Side-chain replacements in a nanobody designed against a HigA family antidote protein

The target is a HigA family addiction module antidote protein from Desulfovibrionaceae, possibly a single domain of it.

Target sequence: MADFTPIHPGEVLLKDFIEPLEVSHDKLAADLCTSEQHMGEIITGNRSITVETAMRLASFFGTSPQFWLNMQHQYDLVVFQKNNGGNGC

Starting nanobody, numbered sequentially along the chain: QVQLQESGGGLVQAGGSLRLSCAASGSSISGNIVGWYRQAPGKLRELVAAILTAGTILYADSVKGRFTISRDNAKNTVYLQMNSLKAEDTAVYYCNALLTNDFSPNRYWGQGTQVTVSS

In silico complex, binder last:
């Protein structure tokens, strides 16, 4: 079955940036001006990437801020559609 | 299509030096994450060095002070200067680039170049 669930941008951060570049979680949390707990929540998909976090990720990794925000937006749209398809509202 | 081609590997005695080159084609490496990885037989591939931004360069602890990564944007080429080589540096070295657009990362690997350090 084709999997149309979008990947949370936190998984992309972990699998395509943190792990391949061997960036320590505490160093990255410091550069994002956040706690390791909050970063851990982003990585596990339990916290959204905000504009501020997207700007800081872009500065640290050399991406655009839009890269992070667009992935978050897509994830949120699909999750909303799946949840509200079951609610009837 | 992005292609990466490594060169500069070979056999060298311990204490010696080599300079690896990675020529990119199909897209500019300017403004993108570039790096070098290595894999010894039976081992996992590991990061050696990466350039994230103009001001941020990462090195594995095992190579700090001995290796220097650099980039020549005009030649679309990434370099790894390896000094004070040790037997433990023997591996296949791979060039890597991570290119992003507004929606996805795209990671590209070279074919690898063998570095062998004899004691």
């Amino acid at each position: 079955m084709a999997d149309f669930t979008p990947i949370h941008p936190g998984e992309v951060l972990l699998k395509d940036f943190i792990e391949p570049l061997e960036v320590s979680h505490d160093k990255l949390a410091a550069d994002l001006c956040t706690s390791e707990q909050h970063m851990g929540e982003i990585i596990t998909g339990n916290r959204s990437i905000t504009v501020e976090t997207a700007m800081r990720l872009a500065s640290f990794f050399g991406t655009s801020p839009q890269f992070w925000l667009n992935m978050q937006h897509q994830y949120d749209l699909v999750v909303f559609q799946k949840n509200n398809g079951g609610n009837g509202c | 299509q992005v292609q990466l081609q490594e060169s500069g590997g070979g056999l060298v005695q311990a204490g010696g030096s080599l300079r690896l080159s990675c020529a990119a084609s199909g897209s500019s490496i300017s403004g993108n994450i570039v790096g070098w990885y290595r894999q010894a037989p039976g081992k996992l591939r590991e990061l050696v060095a990466a350039i994230l931004t103009a001001g941020t360069i990462l090195y594995a602890d095992s190579v700090k002070g001995r290796f220097t990564i650099s980039r020549d944007n005009a030649k679309n080429t990434v370099y790894l200067q390896m000094n004070s080589l040790k037997a433990e540096d023997t591996a296949v070295y791979y060039c890597n680039a991570l290119l992003t657009n507004d929606f996805s990362p795209n990671r590209y690997w070279g074919q690898g170049t063998q570095v062998t350090v004899s004691s």

All structures and effects on binding described here are computed predictions rather than measurements.

The first round applies G31A+L52Y to the starting design, the initial parent, and predicted binding goes down sharply. In the parent, G31 of CDR1 only grazes target G62, while L52 of CDR2 rests against the target's hydrophobic L21, F60 and F61. The variant cannot be placed reliably on the target. Tyrosine may be too bulky for that patch, though the alanine could also contribute.

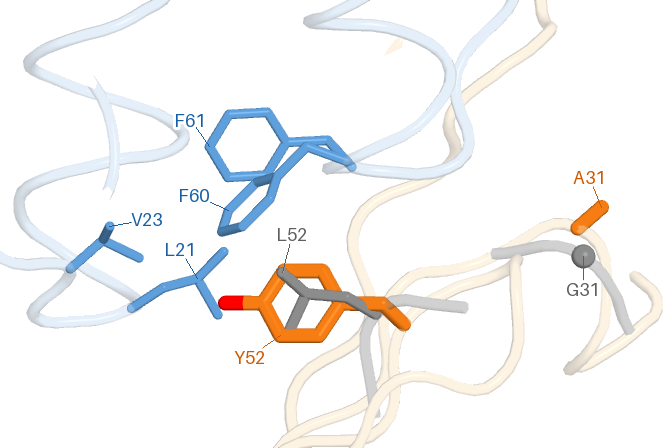
L52Y and G31A near target L21, V23, F60 and F61, with the variant laid onto the parent's pose, old side chains in gray, new ones in orange and target residues in blue. In every panel, a dashed line is a polar contact in that particular model; the text follows the consensus of the predictions, so the two can differ.

Introduced into the binder, T56R+F103Y+P105Y gives a predicted affinity that is severely compromised. T56 in CDR2 has no stable partner in the parent. In CDR3, F103 lies against target N70, and P105 against target V12, D16 and F67. All three side chains grow, but with no dependable model of the complex, the loss cannot be traced to any one of them.

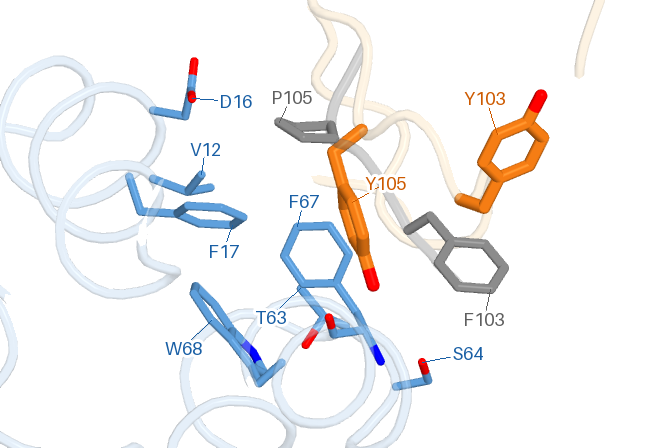
P105Y and F103Y, superposed on the parent's pose, near target V12, D16 and F67.

Our calculations indicate that I33F+L52I+F103V strongly disfavors complex formation. I33 in CDR1 normally meets target F17, L21 and F61, sharing the latter two with binder L52. All three replacements remain hydrophobic, yet the binding mode becomes uncertain, which suggests that shape matters as well as nonpolar character.

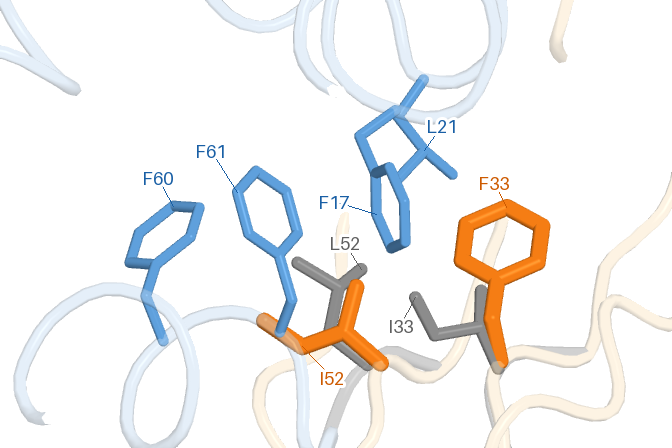
L52I and I33F, overlaid on the parent's pose, with target F17, L21, F60 and F61.

With F103R+P105Y, predicted binding again falls steeply. A flexible, charged side chain replaces the ring beside target N70, and tyrosine replaces the proline over target V12, D16 and F67. No trustworthy pose emerges. As in the second round, positions 103 and 105 change together, so their effects cannot be separated.

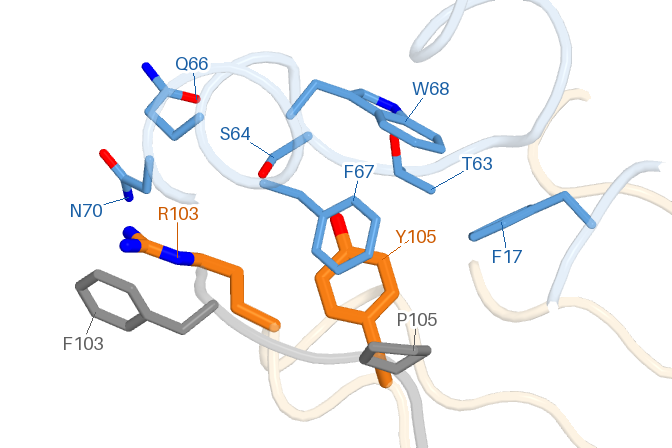
P105Y and F103R, laid onto the parent's pose, near target Q66, F67 and N70.

I33Q+T100V+S104G gives a computed affinity far below the parent's. In CDR3, T100 leans on target F67 and S104 just brushes it. Glutamine brings a polar amide to the position facing target F17, L21 and F61, a plausible cost, but the variant's placement is too uncertain to distinguish this from the two CDR3 changes.

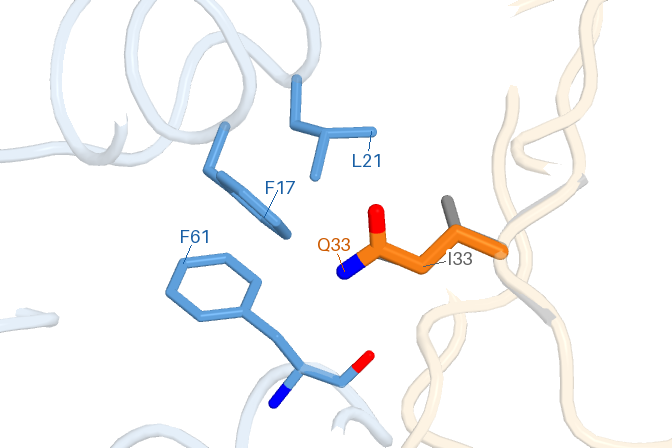
I33Q, superposed on the parent's pose, with target F17, L21 and F61.

The calculations weigh heavily against complex formation for G31L+F103Y+P105E, which has no well-defined pose. Glutamate at 105 would put a negative charge near target D16 and might be repelled. The leucine also adds bulk where glycine skimmed target G62, and the ring beside target N70 gains a hydroxyl.

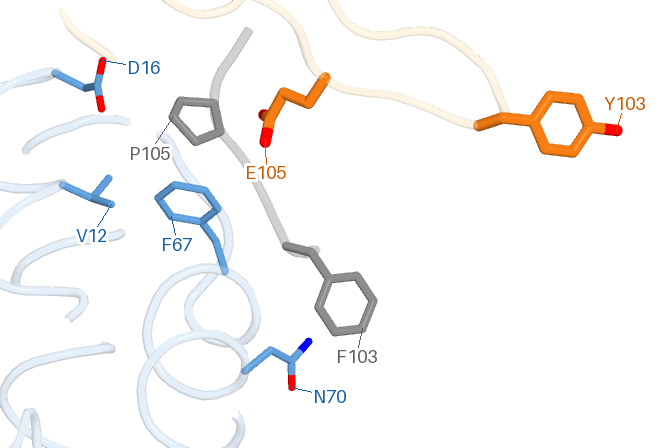
P105E and F103Y, overlaid on the parent's pose, with target V12, D16, F67 and N70.

For F103S+R107L, predicted binding drops a long way. The parent's R107, in CDR3, hydrogen-bonds to the backbone of target D16 and lies along target P20. Leucine has no side-chain donor for such a bond, and serine offers target N70 much less surface than phenylalanine. Either loss could explain why the complex is no longer modelled reliably.

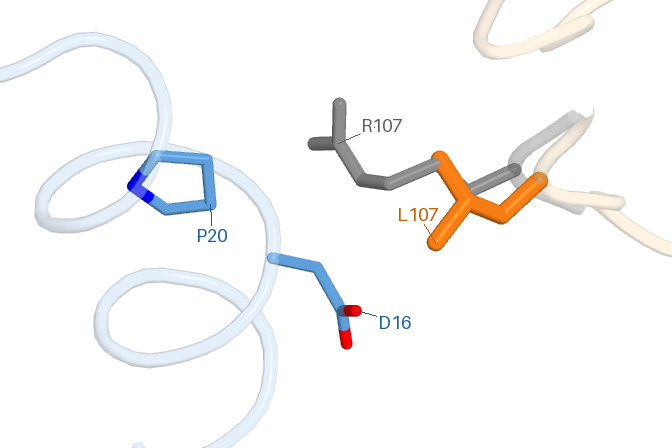
R107L, laid onto the parent's pose, beside target D16 and P20.

Placed in the parent, I33H+T53M+T100I greatly weakens the expected affinity. Histidine makes position 33 more polar opposite target F17, L21 and F61. Larger side chains replace T53 of CDR2, which sits against target G62, and T100, beside target F67. Polarity or crowding may be responsible, but the pose is too doubtful to decide.

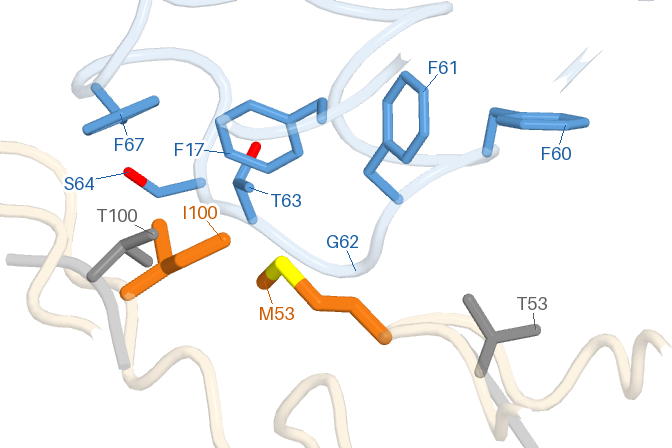
T53M and T100I, superposed on the parent's pose, near target F17, G62, T63 and F67.

Our calculations find L98G+D102W highly unfavorable to the complex and leave its arrangement unresolved. Glycine removes the CDR3 side chain that covers target F17. D102 hydrogen-bonds to target N70 through its backbone, a bond tryptophan could in principle keep, although so large a ring may disturb the loop.

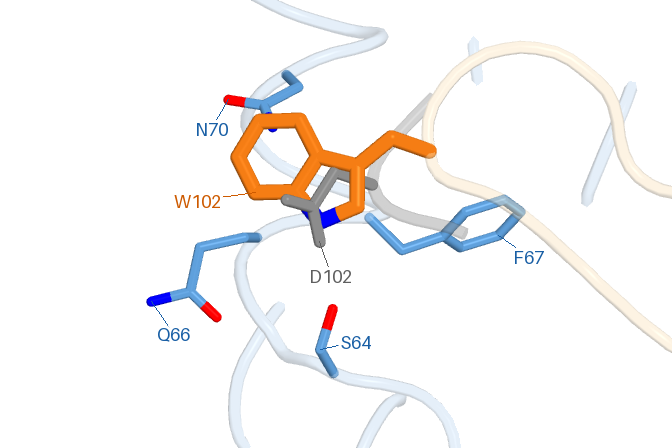
D102W, overlaid on the parent's pose, with target S64, Q66, F67 and N70.

With F103T+R107W, predicted binding goes down, clearly though less drastically than in the preceding rounds. The pose is again unreliable. Tryptophan might retain some packing against target P20, but it is a poor mimic of the arginine that reaches the backbone of target D16. Threonine meanwhile removes the ring next to target N70.

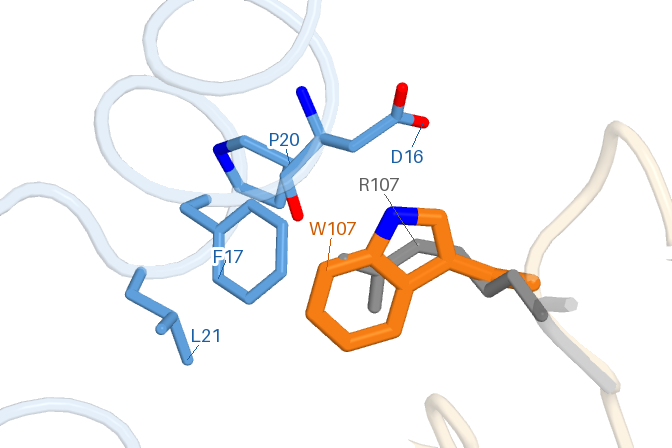
R107W, laid onto the parent's pose, with target D16, F17, P20 and L21.

I33Y+L58R+S104G leaves the modelled affinity badly compromised, with no settled binding mode. L58 in CDR2 lightly touches target L21 and V23, so arginine brings charge to a nonpolar edge, while glycine may loosen CDR3. Tyrosine is another departure from the branched aliphatic side chain facing target F17, L21 and F61, though its own share of the loss is unknown.

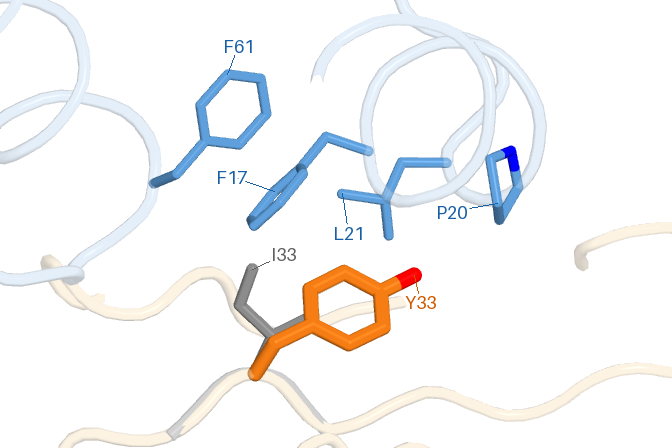
I33Y, superposed on the parent's pose, with target F17, P20, L21 and F61.

By calculation, L52Q+T53N+F103H strongly disfavors association, and the variant finds no convincing position on the target. Two amides now occupy the stretch of CDR2 that met target L21, F60, F61 and G62, and a more polar ring replaces the one at target N70. Losing leucine's hydrophobic contact is a plausible cause, but it is not isolated.

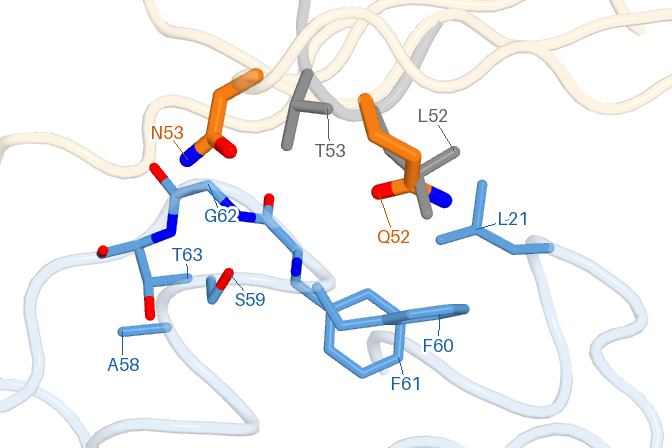
L52Q and T53N, overlaid on the parent's pose, near target L21, F60, F61 and G62.

With T56R+S104F+P105Y, predicted binding goes up sharply, and this variant becomes the parent. Where threonine had no lasting contact, R56 forms a salt bridge with target D31, hydrogen-bonds to the backbone of target F60 and rests against that residue. Y105 keeps proline's contacts with target V12, D16 and F67 and adds a hydrogen bond to D16. F104, like the serine, only grazes target F67. Both new polar links suit the acidic groups flanking the target's hydrophobic surface. The second round also contained T56R and P105Y, so its loss presumably reflects F103Y, the absence of S104F, or both.

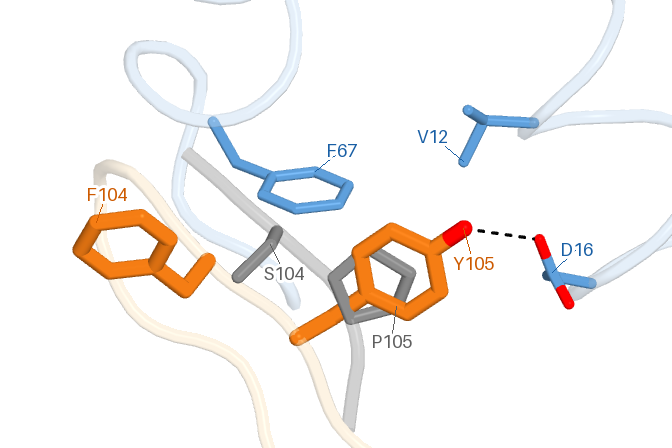
P105Y and S104F with target V12, D16 and F67.

Introduced into the new parent, R56T+Y105P gives a much lower predicted affinity. T56 loses the links to target D31 and F60, and P105 touches target V12 and F67 but no longer D16. Binder L52 also loses target F61. A new hydrogen bond from T53 to the backbone of target F61, and packing of L58 on target L21, evidently do not compensate. Only S104F remains from the previous round, so it cannot deliver the full gain alone. R56, Y105 or both appear to be needed.

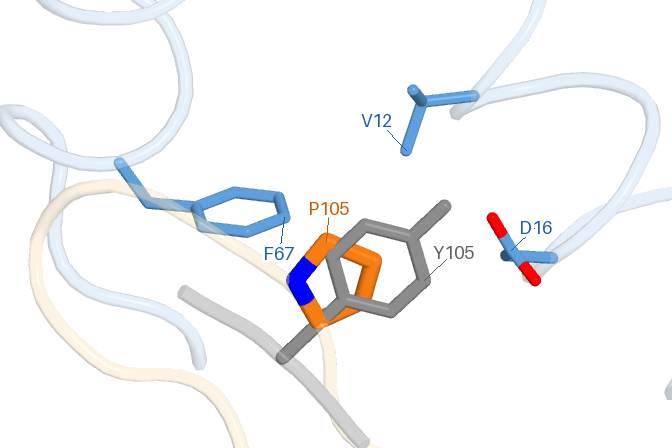
Y105P with target V12, D16 and F67.

Our calculations indicate that R56I+F103Y+F104S strongly disfavors complex formation. The binder shifts, and none of the three new side chains holds a steady contact with the target. Isoleucine cannot form the salt bridge to target D31, and position 103 loses target N70. Y105 is still present, so it does not secure the parent's pose against these changes.

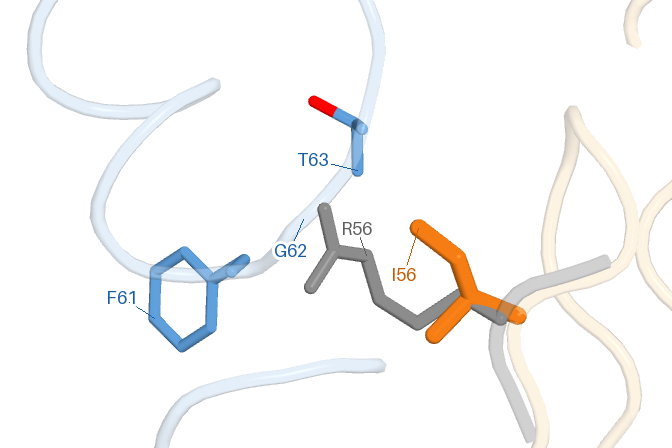
R56I near target F61, G62 and T63, with the parent laid onto the variant's pose.

For I33L+T53S+Y105I, predicted binding declines steeply. The pose moves, and L33 keeps target F17 but loses L21 and F61. S53 merely skims target G62 and T63, while I105 has only a faint contact with target F67 and no hydrogen bond to D16. The unchanged L52 and R56 lose their packing on target F60 and salt bridge to target D31, respectively, suggesting that these contacts depend on how the whole binder is seated.

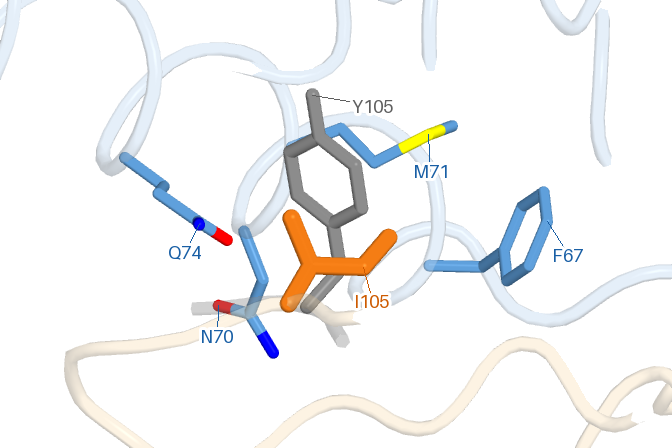
Y105I near target F67, N70, M71 and Q74, with the parent superposed on the variant's pose.

R56Q+D102L+R107K gives a greatly reduced computed affinity and no credible pose. In this parent, D102 hydrogen-bonds to target S64 and lies against target Q66, besides making its backbone bond to target N70. Leucine has no polar side-chain group to offer, glutamine lacks the charge to pair with target D31, and lysine may not reproduce arginine's bond to the backbone of target D16. Any of these could contribute.

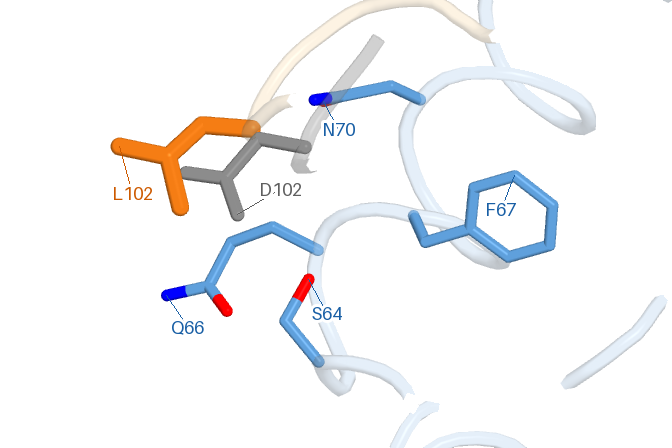
D102L with target S64, Q66, F67 and N70.

The calculations show G55R+T100V favoring complex formation, a clear if not large gain, and both replacements are kept. R55 in CDR2, like the glycine before it, has no stable target contact. V100 keeps threonine's contact with target F67 and adds target F17 and T63. Exchanging a hydroxyl for a methyl group plausibly suits this largely nonpolar site, although the two replacements are not tested apart. T100V also appears in the fifth round, where its companions or the earlier parent may have masked any benefit.

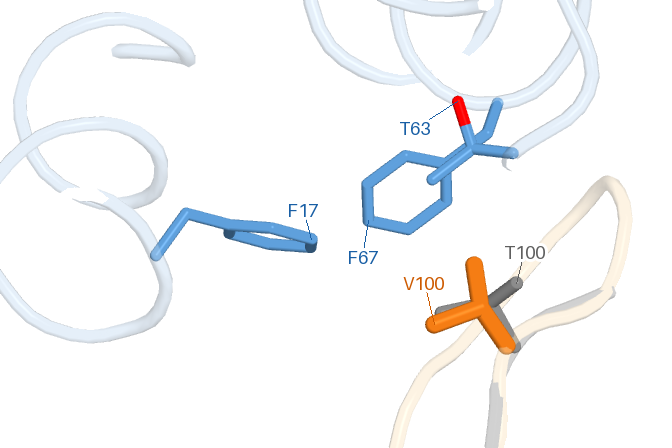
T100V with target F17, T63 and F67.

This variant, G55R+T56R+T100V+S104F+P105Y relative to the start, is the best design overall. It is predicted to bind far better than the starting nanobody, with a confidently modelled interface.

Final sequence: QVQLQESGGGLVQAGGSLRLSCAASGSSISGNIVGWYRQAPGKLRELVAAILTARRILYADSVKGRFTISRDNAKNTVYLQMNSLKAEDTAVYYCNALLVNDFFYNRYWGQGTQVTVSS

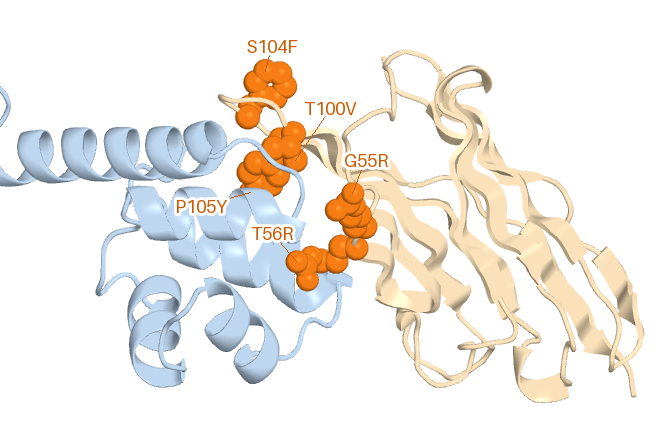
The final complex, with the target in pale blue, the binder in pale orange and side chains that differ from the start as orange spheres.

For this target, the predictions favor aliphatic side chains over the hydrophobic helical surface formed by F17, L21, F60, F61 and F67. The binder supplies I33, L52, L98 and V100. Framework residues extend the interface, with Y37 packing and hydrogen-bonding at target P20, and L47 at target L21 and E22, although neither is varied here.

Around this core, the predictions favor polar groups with specific partners. Arginine at 56 reaches target D31 and the F60 backbone, despite the like charge of target K27 nearby. Tyrosine at 105 combines packing on target V12 and F67 with a hydrogen bond to target D16, and arginine at 107 bonds to the D16 backbone. D102 engages target S64, Q66 and N70, with F103 also resting on N70. R55 and F104 are carried along, but their contacts show no clear role.

The predictions argue against aromatic or polar replacements at 33 and 52, and even variants with leucine and isoleucine exchanged there fare poorly. They also discourage removing the charge at 56, placing an acid at 105, or replacing L98, D102, F103 or R107. Because every round changes several residues, these cautions apply most firmly to the combinations tried and only by inference to single positions.